Side-chain chemistry at the interface of a minibinder and a GNAT family N-acetyltransferase

This site on a GNAT family N-acetyltransferase mixes aromatic and aliphatic side chains on helices with a polar, acid-rich loop. A binder must cover the nonpolar surface without cutting charged groups off from water or a suitable partner. The structures and binding outcomes described here are predicted, and none has been measured.

The target sequence is: MEEKYEFRSKYFEELNINEFYEIVKARYEVFACEQEITCENDFDDRDRECIHLFIVDKDTKNENIAGYCRLLPAGLAYDEASIGRVLIQKKYRNKGLAKEMMIRAIEDIKKEFNTDKITLSAQSYIKNLYKSVGFMEVSDEYDEAGIPHIKMKYRI

The starting binder, 68 residues long, is: MSEIERLREDIALLRRFIAEMRGHIDYLRERSGDDPRTQSAIRAIENLIASVEEVLAEVEAKLARAQQ

The binder meets the target with two helices. Each candidate carries one substitution in the parent sequence, meaning the best design so far.

L48→E, in the binder's second helix, scores below the parent sequence. The leucine rests against target V24 and Y28, whereas the glutamate candidate has no reliable pose. Burying a carboxylate on this nonpolar surface is probably costly.

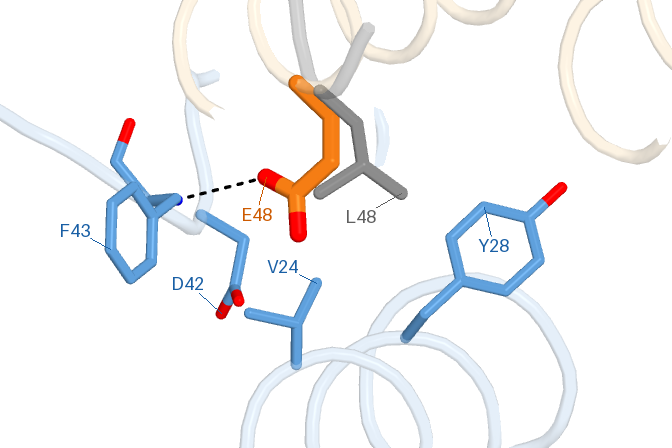
Binder L48→E, with the old side chain in gray, the new one in orange, and target V24, Y28, D42 and F43 in blue. These views use one predicted model apiece and draw its polar contacts as dashes; the discussion ignores those that don't recur across predictions.

With A44→E, one turn earlier, predicted affinity decreases sharply. The alanine touches target T38, and the substituted binder cannot be placed with confidence. Repulsion from nearby target E40 and D42 is a plausible cause.

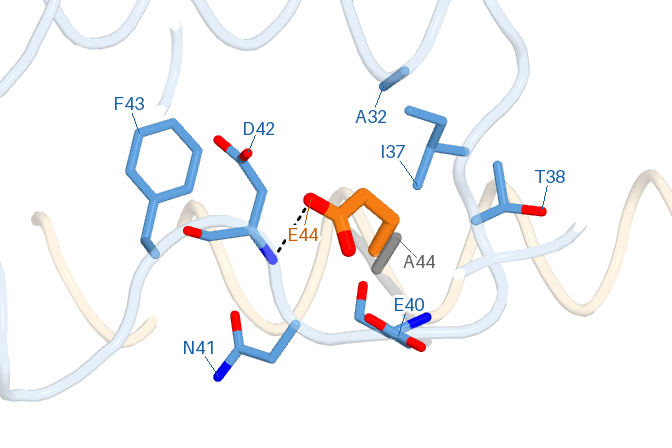
Binder A44→E near target T38, E40, D42 and F43.

L14→V, in the first helix, scores far below the parent sequence. Leucine lies against target I17 and F20, while valine yields no dependable complex. Although still hydrophobic, it may be too short to reach both.

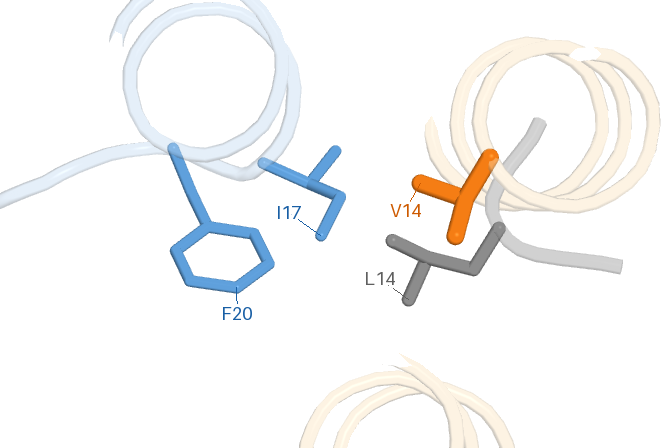
Binder L14→V beside target I17 and F20.

Predicted affinity decreases greatly with the neighboring L13→A. Leucine covers part of target Y21, and with alanine the binding mode becomes uncertain. A lone methyl group presumably offers the ring too little surface.

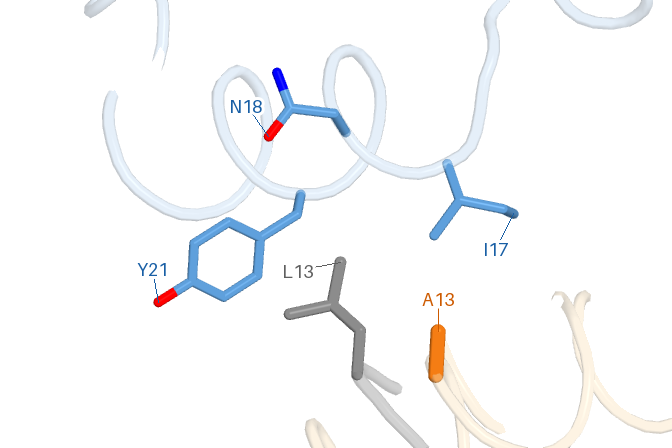
Binder L13→A with target I17, N18 and Y21.

F17→V, further along the first helix, scores far below the parent sequence. The phenyl ring spans target Y21 and V24. No trustworthy pose emerges for valine, which probably cannot fill the same space.

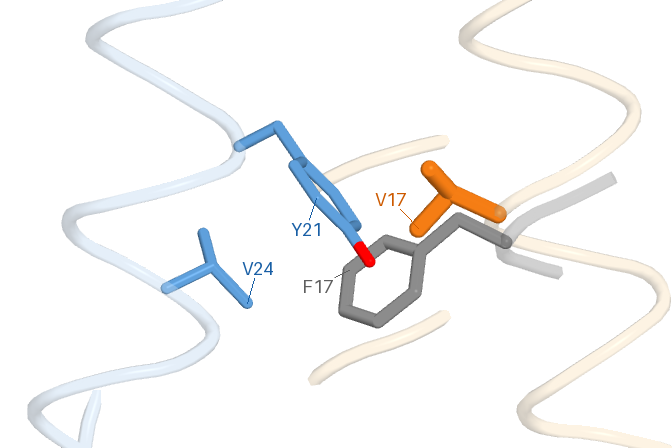
Binder F17→V opposite target Y21 and V24.

In the second helix, S40→K decreases predicted affinity. Serine hydrogen-bonds to both the backbone and the side chain of target T38, which lysine only grazes. A short hydroxyl side chain seems better suited to this close approach than a long, flexible amine.

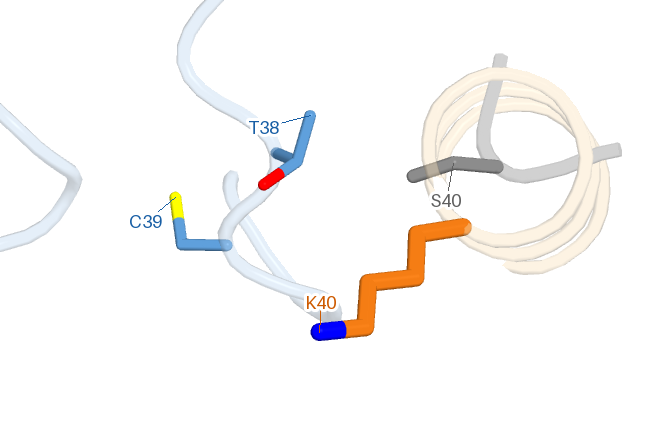
Binder S40→K beside target T38 and C39.

R37→H scores about level with the parent sequence and is not kept. This arginine, early in the second helix, has no steady target contact, and histidine merely brushes target T38, so little is lost or gained.

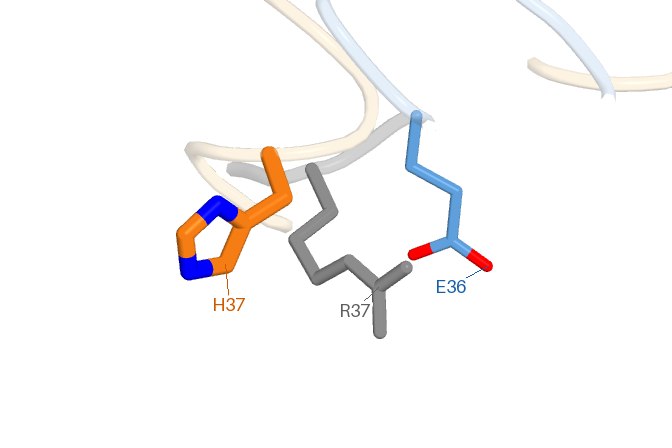
Binder R37→H near target E36.

L14→Q brings a large decrease in predicted affinity. Leucine's packing against target I17 and F20 gives way to an uncertain pose. Glutamine has the reach but is polar, which, together with the valine result, suggests that both shape and hydrophobicity matter here.

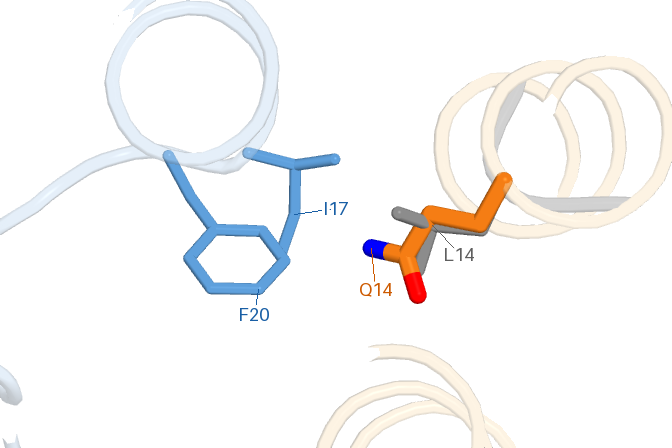
Binder L14→Q laid onto the parent's pose, with target I17 and F20.

V55→W, late in the second helix, scores far below the parent sequence. Valine sits against target F20, and the tryptophan candidate finds no convincing placement. Its indole may be too bulky for the space.

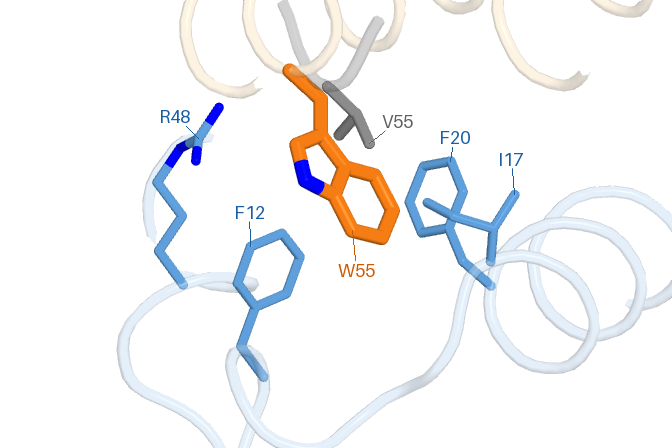
Binder V55→W among target F12, I17, F20 and R48.

With S51→L, one turn earlier, predicted affinity increases greatly. Serine touches only target F43, whereas leucine reaches both F20 and F43, and binder V55 gains contact with target F12. Replacing a hydroxyl with hydrocarbon probably makes the nonpolar interface more continuous. This candidate becomes the parent sequence.

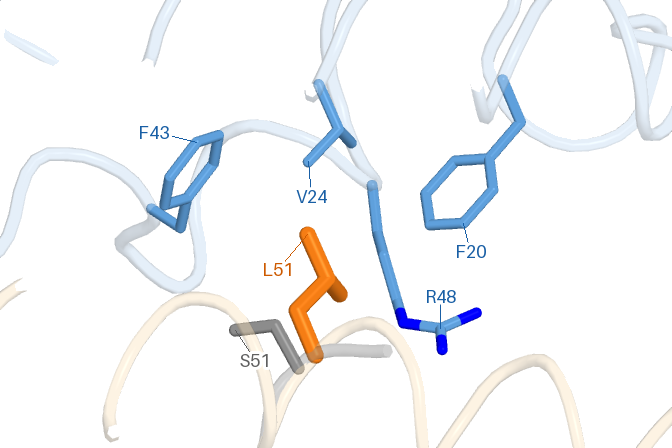
Binder S51→L among target F20, V24, F43 and R48.

I45→F, also in the second helix, scores far below this new parent. Isoleucine leans on target Y28, but phenylalanine leaves the complex poorly defined. Both are hydrophobic, so size or shape is the likely difficulty.

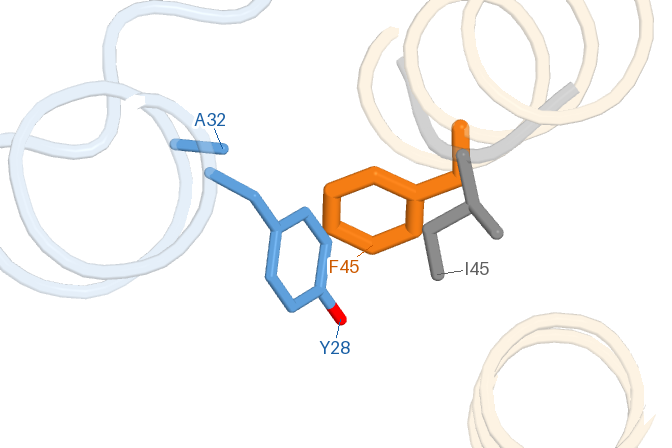
Binder I45→F beside target Y28 and A32.

The charge reversal E58→K, late in that helix, decreases predicted affinity steeply. Glutamate forms a salt bridge with target R48, while lysine puts a positive charge beside it, presumably turning attraction into repulsion. Binder A41 gains contact with target T38, but binder S40 loses a hydrogen bond to that threonine and binder V55 parts from target F12.

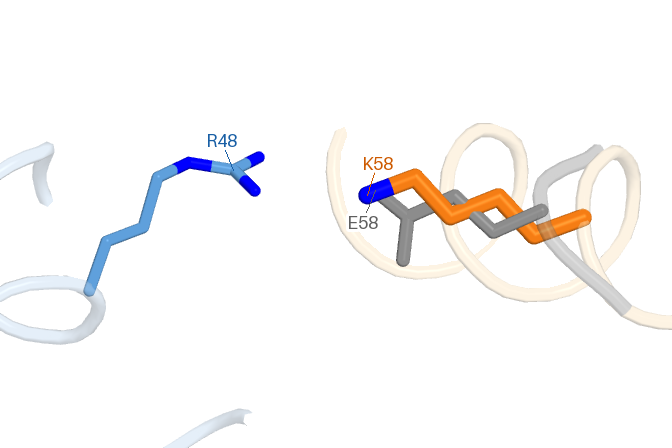
Binder E58→K facing target R48.

L13→K scores far below the parent sequence. Lysine retains leucine's contact with target Y21 and adds a hydrogen bond to target N18, so the local contacts do not explain the result. Elsewhere, binder H24 gains packing on target Y28, and binder N47 trades packing on target N41 for a hydrogen bond to the backbone of target E40. Target T38 loses a hydrogen bond from binder S40 and contact with binder A44, which may reflect a less favorable seating.

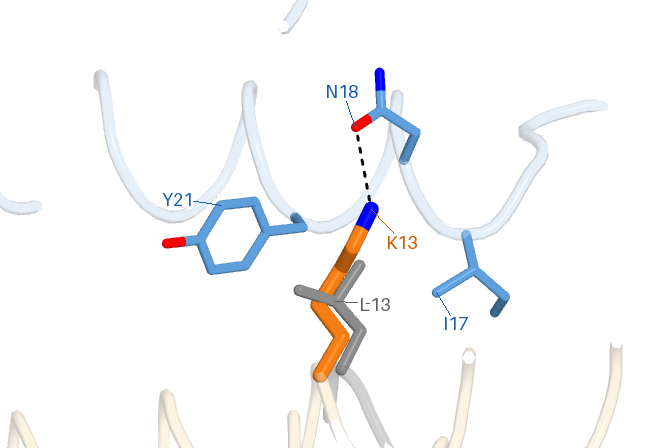
Binder L13→K with target I17, N18 and Y21.

Predicted affinity increases with A44→F. Where alanine meets only target T38, the ring also reaches target Y28, A32, D42 and F43, and binder H24 gains packing against target Y28. There appears to be room here for a large uncharged group, suggesting that glutamate's difficulty is its charge. The substitution joins L51 in the parent sequence.

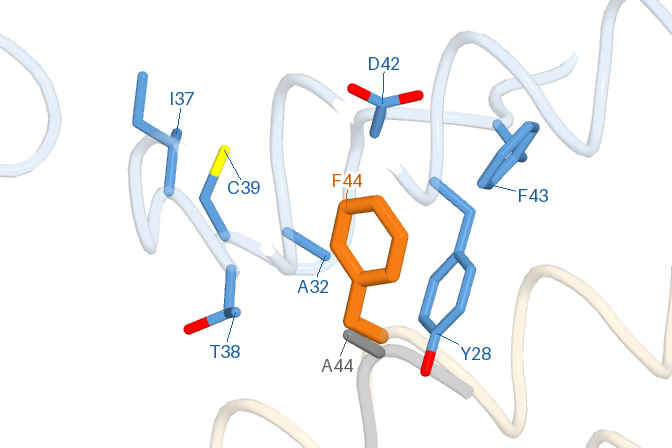
Binder A44→F among target Y28, A32, T38, D42 and F43.

F17→L scores far below the updated parent. Phenylalanine now touches target Y21, V24 and K25, and leucine keeps only Y21 and V24. Binder F44 also exchanges target Y28 and F43 for F31, while binder I45 and L51 pick up target A32 and F12, respectively. Taken with the valine result, this suggests that smaller aliphatic groups cannot replace the broad ring.

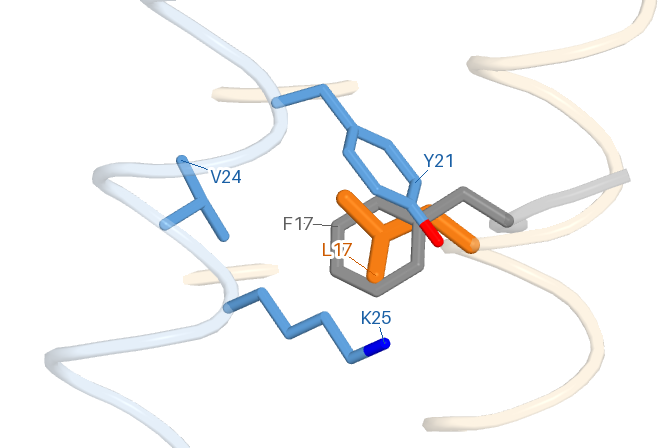
Binder F17→L opposite target Y21, V24 and K25.

L28→R, late in the first helix, scores above the parent sequence. Leucine has no steady target partner, whereas arginine hydrogen-bonds to target Y28. The long polar side chain plausibly accounts for the gain, although binder L51 loses contact with target F43. Binder R28 is carried forward with F44 and L51.

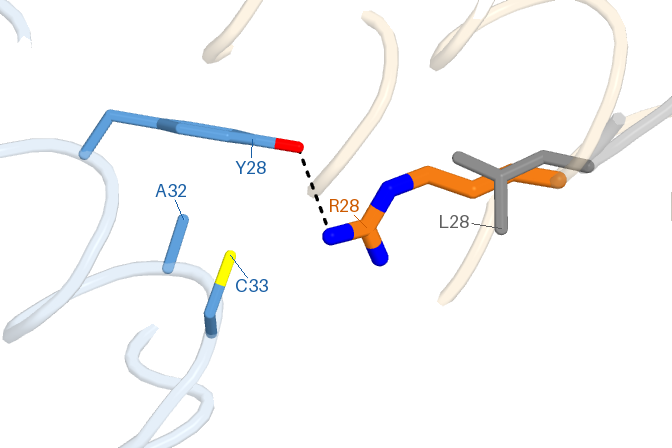
Binder L28→R near target Y28, A32 and C33.

R43→Y, in the second helix, leaves predicted affinity essentially unchanged. Arginine lies against target E40 and forms a salt bridge with it, while tyrosine packs against target E40 and N41. Binder N47 also gains packing on target N41, and binder L51 regains target F43. The added contact may offset the lost charge pair, and the parent keeps its arginine.

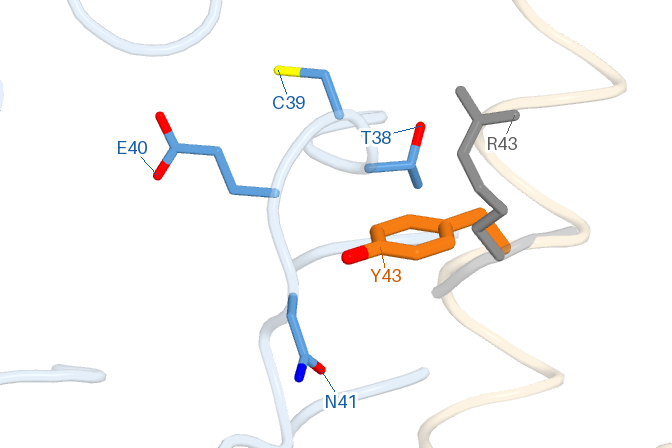
Binder R43→Y beside target T38, C39, E40 and N41.

R37→N scores about the same as the parent sequence and is not adopted. In this background, arginine hydrogen-bonds to the backbone of target E36, and asparagine rests on target T38 instead. As with histidine, the position appears tolerant.

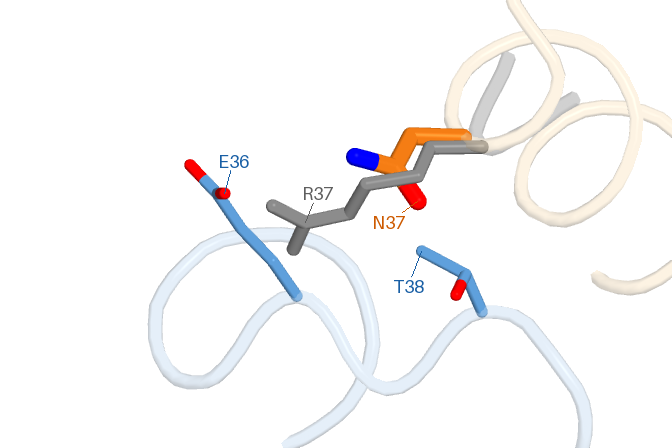
Binder R37→N near target E36 and T38.

The best design overall combines L28→R, A44→F and S51→L. It scores far above the starting binder, and its interface is predicted with confidence.

Its sequence is: MSEIERLREDIALLRRFIAEMRGHIDYRRERSGDDPRTQSAIRFIENLIALVEEVLAEVEAKLARAQQ

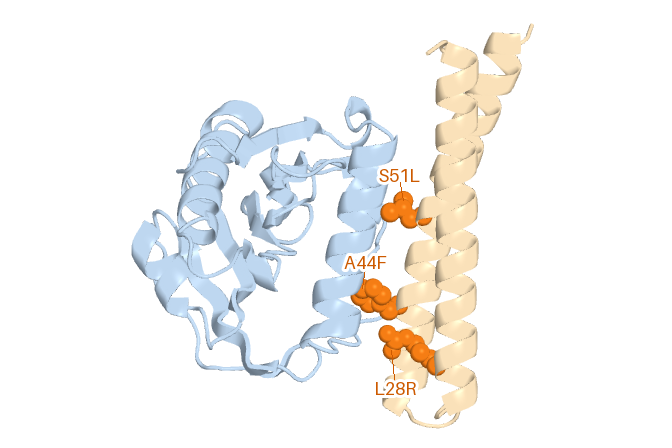
The whole final complex, with the target in pale blue, the binder in pale orange and the side chains that differ from the start as orange spheres.

The predictions favor a closely fitted hydrophobic face over target I17, F20, Y21, V24, Y28 and F43. On the binder's first helix, this means leucines at 13 and 14 and an aromatic ring at 17. On the second, it means leucines at 48 and 51 and phenylalanine at 44, with the more compact I45 and V55 retained. Added nonpolar bulk is favored at 44 and 51, where small residues seem to leave space unfilled.

Around this core, the predictions favor matched polar groups on the binder: an acid at 58 facing target R48, a hydrogen-bonding arginine at 28 reaching target Y28, and serine over lysine at 40 beside target T38. Binder positions 37 and 43 tolerate the alternatives tried. The models disfavor shrinking binder residues 13, 14 or 17, making 14 polar, placing an acid at 44 or 48, putting lysine at 13 or 58, and introducing large rings at 45 or 55.